The starting design was an antibody Fv modelled against a mostly helical surface of a DUF1127 domain-containing protein from Rhodobacterales. All structures and binding outcomes here were computed, not measured.

Target: MACATNIHSPQARAADRLAAWWDTLQEAINRRLMMRRTVRELNQLSDRELSDLGIARYEIRRIAWHAAYGK

Starting design: VH: QVQLQQSGAELVKPGASVKLSCTPSGFDITKGSIQWVKQRPEQGLEWIGRIVPRYDYVKYDPKFQGKATITADTSSNTAYLQLSSLTSEDTAVYYCASELRDPETDEILGYWGQGTTVTVSS VL: DIEMTQSPSSLGVSVGEKVTMSCKSSQNLFDSSLNKNLLAWYQQKPGQSPKLLIYWASTRASGVPDRFTGTGSGTDFTLTISSVKAEDLAVYYCQQDLNGTITFGAGTKLELK

Structure prediction before any mutation:
């Protein structure tokens, strides 16, 4: 962007809002993808492997939700 | 060879908090789980909880909800136990433990740290 | 919540004796997906950390002598030491691991007469 562009102009403020909106959308997508990846990974573990971790198979979706959205 | 190295003994005052550490060697904590166990003097073993660091998944015995906080830092390969609002009832040895499956023999190998003594005194 | 009851609380023994101790759980510990009873036995000698002896009710951990035998299923479990040695003086704990939670029994202390 040329240095002559005022960063406080209406066009600059609109661009800032679009960038913020885009970052929010990207974060939401990344968290959902993380949740889906975690569910897939845990579902592929054998019953023995889950037992070794102390995870019950019925807990998998809750664990994946927490990994993606909790903290 | 797997070993679980625990932090040193703690002498603390009532009402304070303490954070204990457990660092495995020869084992990546993201590949398993770390358990915490309390043993009061001349008493039995009490399970506090377990963390599965890969998923930041912690399960507590209800007796320790609000007293204990279990965390892990995967970059330092270390699990932590924080105890809050300490009282004389918290005076104990605290162990970390892990069970690993040997992929060649399919055997369960149990590993325990040496324990960390926490003494709460006025 | 699963309660684990061990008996007796202590035993006095002589070297060479056969010893049995009991562990009972409030719930069936058999896991059908693993086809195993999720019951373990631990030994803790004075001043030391606990050591895994038996898992899945009857499988000896690596390096555990043949004189240690775990038996039982469901809710009733037994640890047997066929011929006690002086080095076996310890507290023995049973532990359940059903549903990702852990409960220890109160322990059985093995002492010399």
């Amino acid at each position: 962007m040329a240095c002559a562009t005022n960063i406080h102009s209406p066009q600059a403020r609109a661009a800032d809002r679009l960038a913020a909106w885009w970052d929010t959308l990207q974060e939401a997508i990344n968290r959902r993808l993380m949740m889906r990846r975690t569910v897939r990974e845990l579902n592929q573990l054998s019953d023995r492997e889950l037992s070794d971790l102390g995870i019950a198979r019925y807990e998998i979706r809750r664990i994946a939700w927490h990994a993606a959205y909790g903290k | 060879q797997v070993q679980l190295q625990q932090s040193g003994a703690e002498l603390v005052k009532p009402g304070a908090s303490v954070k204990l550490s457990c660092t495995p060697s020869g084992f990546d904590i993201t590949k398993g789980s770390i358990q915490w166990v309390k043993q009061r003097p001349e008493q039995g073993l009490e399970w506090i909880g377990r963390i599965v660091p890969r998923y930041d998944y912690v399960k507590y015995d209800p007796k320790f909800q609000g007293k204990a906080t279990i965390t892990a830092d995967t970059s330092s390969n270390t699990a932590y136990l924080q105890l809050s609002s300490l009282t004389s009832e918290d005076t104990a040895v605290y162990y970390c433990a892990s069970e690993l499956r040997d992929p060649e023999t399919d055997e369960i190998l149990g590993y325990w740290g040496q324990g960390t003594t926490v003494t709460v005194s006025s | 919540d699963i309660e684990m009851t061990q008996s007796p609380s202590s035993l006095g023994v002589s070297v060479g004796e056969k010893v049995t101790m009991s562990c009972k759980s409030s719930q069936n510990l058999f896991d059908s997906s693993l086809n195993k009873n999720l019951l373990a036995w631990y030994q803790q000698k004075p001043g030391q950390s606990p050591k895994l002896l038996i898992y899945w009710a009857s499988t000896r951990a690596s390096g555990v002598p043949d004189r240690f035998t775990g038996t039982g299923s469901g809710t009733d479990f037994t640890l047997t030491i066929s011929s006690v040695k002086a080095e076996d003086l310890a507290v023995y704990y049973c532990q359940q691991d059903l549903n990702g939670t852990i409960t220890f029994g109160a322990g059985t202390k093995l002492e010399l007469k």

HC and LC denote the binder's heavy and light chains, each numbered sequentially. CDR-H2 lay against a largely hydrophobic patch that included target L42, L53, I55 and I63, with salt bridges from HC R54 to target E41 and from HC K59 to target E59. HC R101, HC D106, LC L34 and LC W56 gathered around target R48. Each step edited the incumbent, meaning the best design so far.

## Step 1: HC Y55R

HC Y55R, in CDR-H2, gave a far poorer predicted binder. The tyrosine had rested against target T38, E41, L42 and I63 and hydrogen-bonded to E41. With arginine, the binder could not be placed reliably. Arginine could in principle pair with the glutamate, but it was probably a poor substitute for a flat ring among nonpolar side chains.

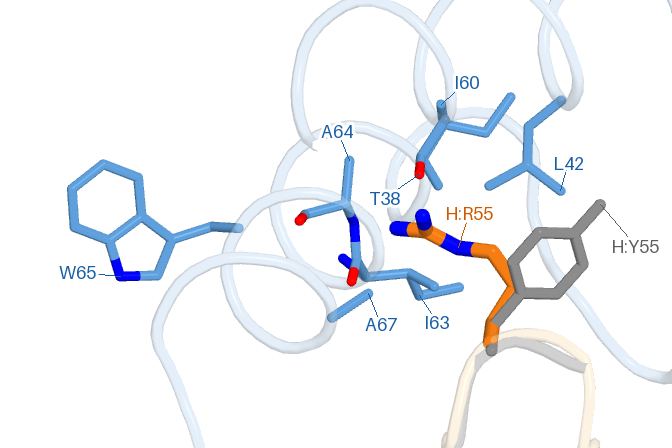
HC Y55R laid onto the earlier pose, with the old side chain gray, the new one orange, and target residues including T38, L42 and I63 blue. Only one of the repeated predictions is pictured each time, with dashes for its possible hydrogen bonds; only those that persist from model to model count as bonds in the text.

## Step 2: HC S33R and K59Y

With HC S33R in CDR-H1 and HC K59Y in CDR-H2, the modelled interface deteriorated. The serine had only grazed target D52 and L53, while the lysine had paired with target E59. The variant had no dependable binding geometry. Crowding by arginine or loss of the salt bridge could have been responsible, but the edits were not separated.

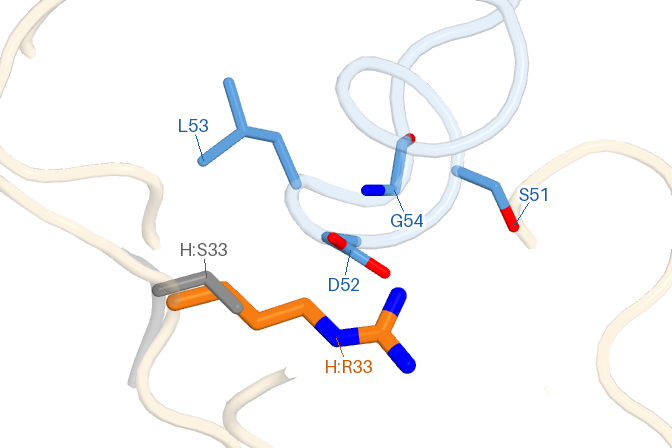
HC S33R beside target S51, D52, L53 and G54.

## Step 3: HC G32N

HC G32N, in CDR-H1, was expected to make little difference. Asparagine, like glycine, only brushed target L53, suggesting that it had little to engage. LC L34 picked up contact with target S51, but the starting design remained the incumbent.

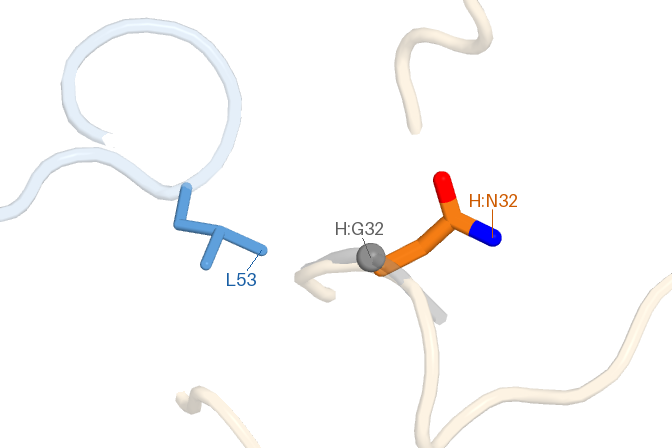
HC G32N near target L53.

## Step 4: LC L34Y

LC L34Y, in CDR-L1, left predicted binding about the same and was not kept. Leucine had lain against target D47 and R48; tyrosine kept the R48 contact and hydrogen-bonded to target D52. Elsewhere, HC R50 lost its packing against target G54, HC K59 its salt bridge to target E59, and HC D106 its backbone hydrogen bond to target R48. The gain and losses may have cancelled.

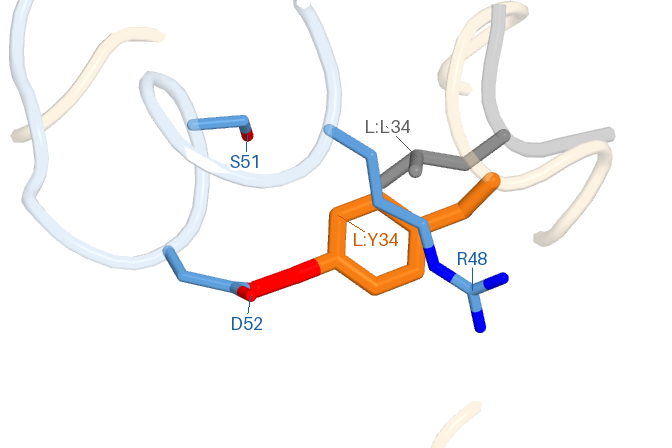
LC L34Y with target R48, S51 and D52, the old binder laid onto the new pose.

## Step 5: HC G32A

HC G32A was expected neither to help nor to hurt. Alanine still made only marginal contact with target L53. HC S33 settled against that leucine and LC L34 against target S51, but these additions did not displace the incumbent.

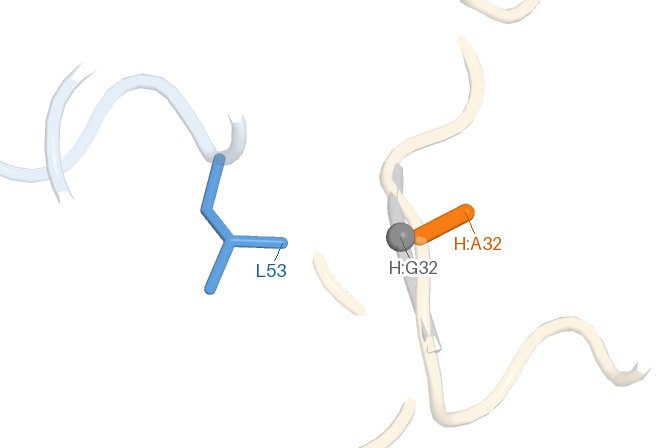
HC G32A near target L53.

## Step 6: HC Y57E and E99Q

HC Y57E in CDR-H2 and HC E99Q in CDR-H3 produced a better predicted binder, and both were carried forward. The tyrosine had contacted target I55 and I63 and hydrogen-bonded to target E59. Glutamate kept the I63 contact and formed a salt bridge with target R62, although it sat near the like charge of E59. HC K59 gained a hydrogen bond to the backbone of target G54, against which HC R50 no longer packed.

HC position 99 had no persistent target contact before or after. Removing its negative charge might still have suited a surface bearing several acidic residues, so the new salt bridge could not take sole credit.

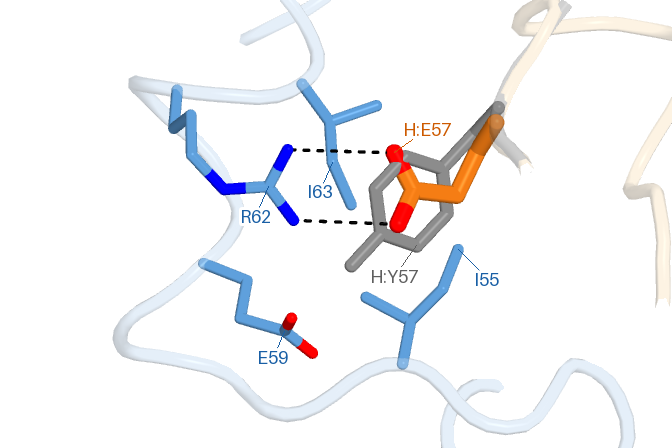
HC Y57E among target I55, E59, R62 and I63.

## Step 7: HC R101F and D106S

The CDR-H3 edits HC R101F and D106S were expected to hurt badly. In the incumbent, HC R101 lay against target R48 despite their like charges and formed a salt bridge with target D52. HC D106 held target R48 through a salt bridge and a backbone hydrogen bond. No convincing pose emerged for the variant, plausibly because both charge pairs disappeared at once.

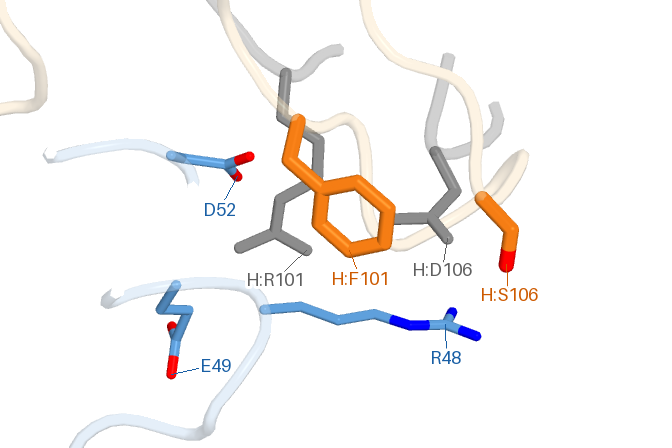
HC R101F and D106S with target R48, E49 and D52.

## Step 8: HC E57W

HC E57W improved the modelled interface and entered the incumbent. It gave up the salt bridge to target R62, but also removed the negative charge beside target E59. The indole spread across target R62, I63 and H66, while HC D56 gained a backbone hydrogen bond to target H66 and HC R50 again met target G54. Broad aromatic contact along this helix apparently offered more than the charge pair had.

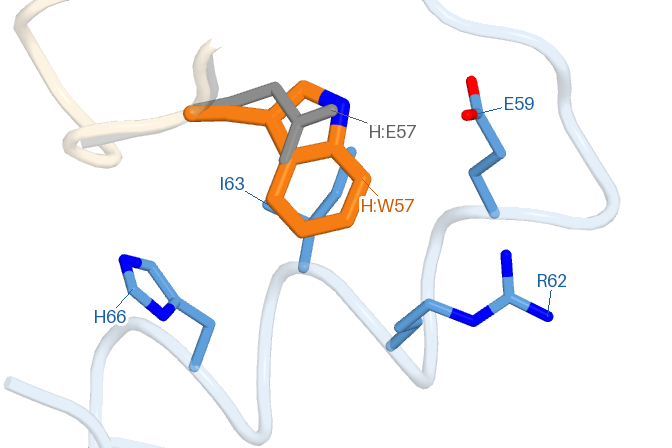
HC E57W with target E59, R62, I63 and H66.

## Step 9: HC G32N and W57Y

Combining HC G32N with HC W57Y made a poorer predicted binder. Tyrosine returned to target I55 and I63 and its hydrogen bond with target E59, giving up target R62 and H66. HC R50 gained a hydrogen bond to the backbone of target G54, and the asparagine only skimmed target L53. Since G32N had been neutral in the starting design, losing the larger ring was the likelier cause.

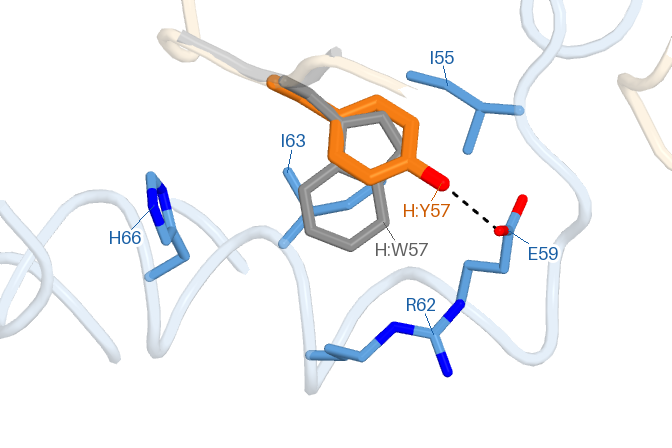
HC W57Y with target I55, E59, R62, I63 and H66.

## Step 10: HC G32Y

After HC G32Y, predicted binding was essentially unchanged, and the incumbent stayed. Even this large side chain scarcely reached target L53. The position seemed to have room for quite different residues without putting them to use.

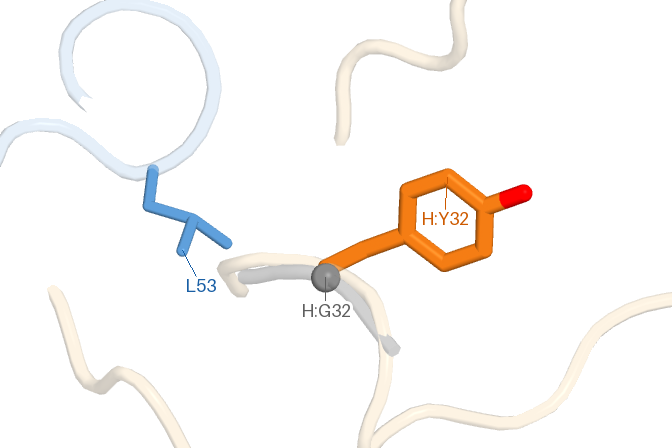
HC G32Y near target L53.

## Step 11: HC R54H and LC L34E

HC R54H in CDR-H2, together with LC L34E, made the modelled interface deteriorate sharply. Histidine reduced the salt bridge with target E41 to a hydrogen bond. LC L34 had touched target D47, R48 and S51, whereas glutamate kept only S51 and sat near the negative target D52. Target R48 also lost its backbone hydrogen bond with HC D106 and its contact with LC W56. Weaker pairing, repulsion and a looser hold on that arginine could all have contributed.

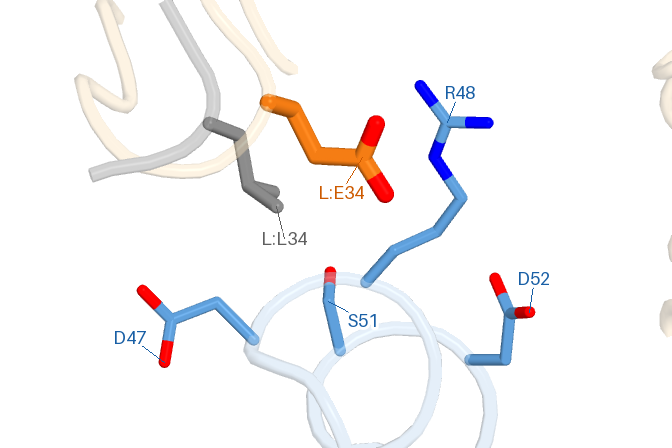
LC L34E with target D47, R48, S51 and D52.

## Step 12: HC W57Y and LC L34K

HC W57Y paired with LC L34K was expected to hurt. Lysine lost the leucine's contact with target D47 but lay along target R48, S51 and D52, forming a salt bridge with the last. LC D31 also gained a hydrogen bond to target S51.

In CDR-H2, tyrosine again traded target R62 and H66 for I55 and E59. Contacts from HC R50 to target G54, HC V52 to target I55 and HC D56 to target H66 were lost too. Those losses probably outweighed any benefit from the lysine, which was never tried alone.

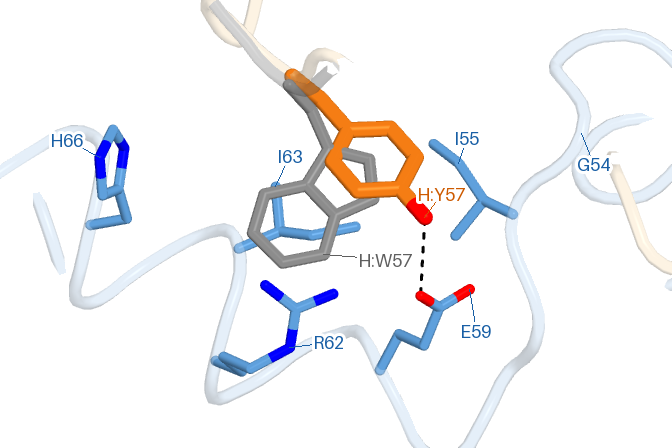
HC W57Y with target G54, I55, E59, R62, I63 and H66.

## Step 13: HC Y55D and E107D

HC Y55D with the CDR-H3 edit HC E107D yielded a much poorer predicted binder, whose placement was uncertain. HC E107 had only glanced off target R48, so suspicion fell mainly on the loss of the tyrosine. Aspartate would cover little of target L42 and I63 and would bring a negative charge toward target E41.

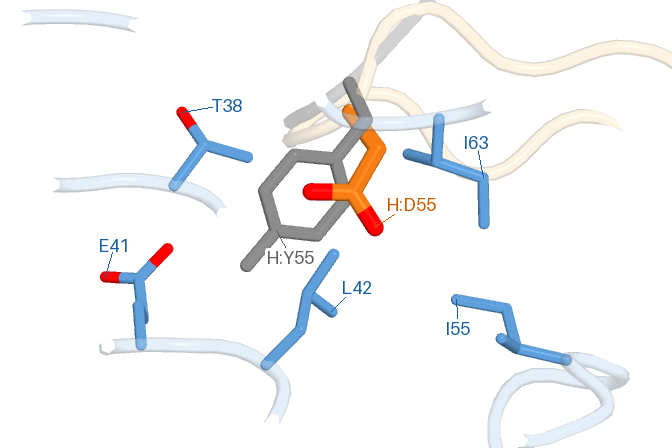
HC Y55D laid onto the earlier pose, with target T38, E41, L42, I55 and I63.

## Step 14: HC G32Y and G110V

HC G32Y plus the CDR-H3 edit HC G110V was expected to help, and both joined the incumbent. The tyrosine still only brushed target L53, and neither glycine nor valine at HC position 110 made steady target contact. However, target D52 changed partners, losing its salt bridge with HC R101 and gaining a hydrogen bond from HC Q99.

G32Y alone had been neutral on the same incumbent, so valine made the difference, either by itself or together with the tyrosine. It may have restricted the loop's shape, though direct contacts did not explain the gain.

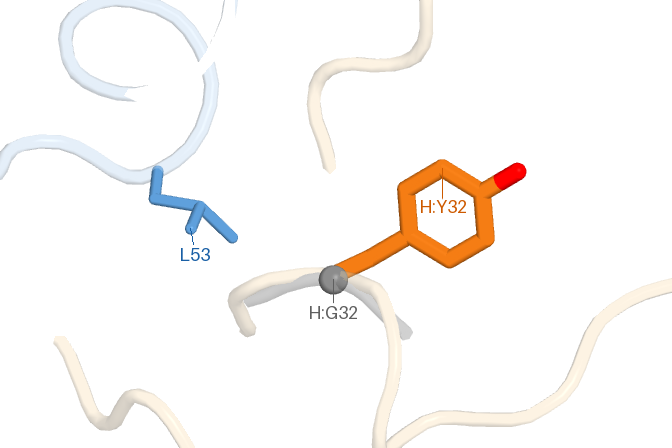
HC G32Y beside target L53.

## Step 15: HC K31R and R101Q

With HC K31R in CDR-H1 and HC R101Q in CDR-H3, the modelled interface deteriorated greatly. The lysine had grazed target L53, and arginine grazed both target D52 and L53. Glutamine preserved the packing against target R48 and added a backbone hydrogen bond with target D52, while HC R50 gained one to the backbone of target G54. These contacts did not account for so large a decline.

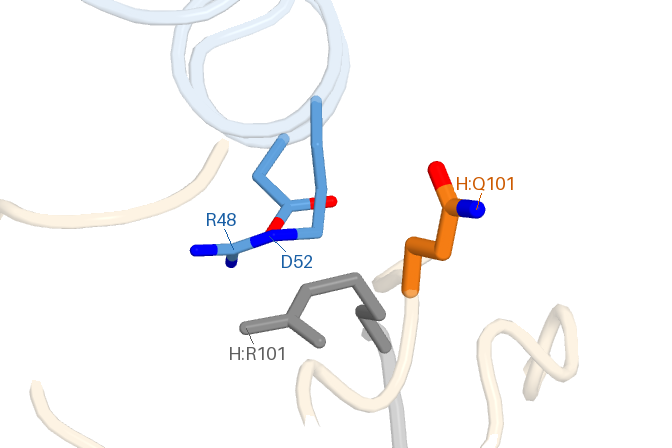
HC R101Q with target R48 and D52, the old binder laid onto the new pose.

## Step 16: HC V52A and Y55S

The CDR-H2 edits HC V52A and Y55S were expected to hurt severely. Valine had covered target I55, and tyrosine had covered target T38, E41, L42 and I63. With both shortened, no trustworthy pose remained, probably because too much hydrophobic contact had been removed.

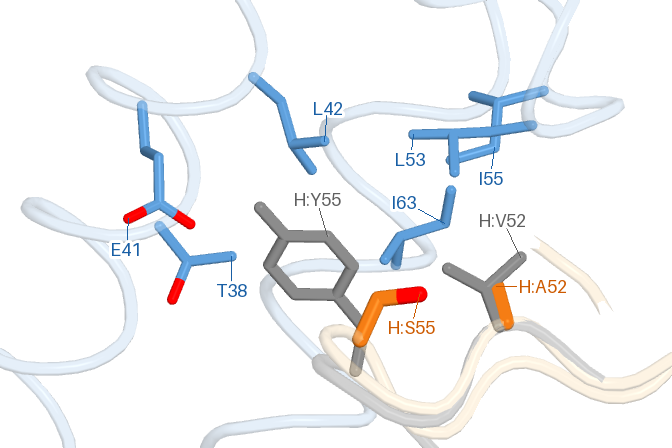
HC V52A and Y55S laid onto the earlier pose, with target T38, E41, L42, L53, I55 and I63.

## The final design and what the predictions favored

The best design came from step 14 and was a far better predicted binder than the start. It carried HC G32Y, Y57W, E99Q and G110V, with the LC unchanged.

Final design: VH: QVQLQQSGAELVKPGASVKLSCTPSGFDITKYSIQWVKQRPEQGLEWIGRIVPRYDWVKYDPKFQGKATITADTSSNTAYLQLSSLTSEDTAVYYCASQLRDPETDEILVYWGQGTTVTVSS VL: DIEMTQSPSSLGVSVGEKVTMSCKSSQNLFDSSLNKNLLAWYQQKPGQSPKLLIYWASTRASGVPDRFTGTGSGTDFTLTISSVKAEDLAVYYCQQDLNGTITFGAGTKLELK

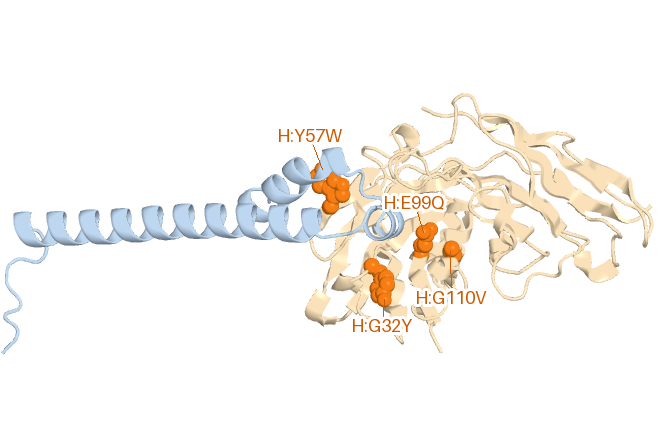
The final complex, with the target pale blue, the binder pale orange, and side chains that differ from the start as orange spheres.

The predictions favored two aromatic residues in CDR-H2. Tyrosine at HC 55 covered target T38, L42 and I63 while hydrogen-bonding to target E41, and every variant that replaced it fared far worse. Tryptophan at HC 57 extended that coverage to target R62 and H66. Around them, the favored design kept nonpolar HC V52 on target I55, and positive HC R54 and K59 opposite target E41 and E59.

At the other patch, the predictions favored surrounding target R48 with acidic HC D106 and the side chains of HC R101, LC L34 and LC W56, with neutral HC Q99 hydrogen-bonding to target D52. HC 32 tolerated varied side chains, and valine at HC 110 was favored alongside HC Y32 despite lacking steady target contact.

The predictions argued against small or charged residues at HC 55 and against returning HC 57 to tyrosine. Replacing HC R54, R101 or D106, or putting an acid at LC 34, also looked risky, although that evidence came only from paired edits.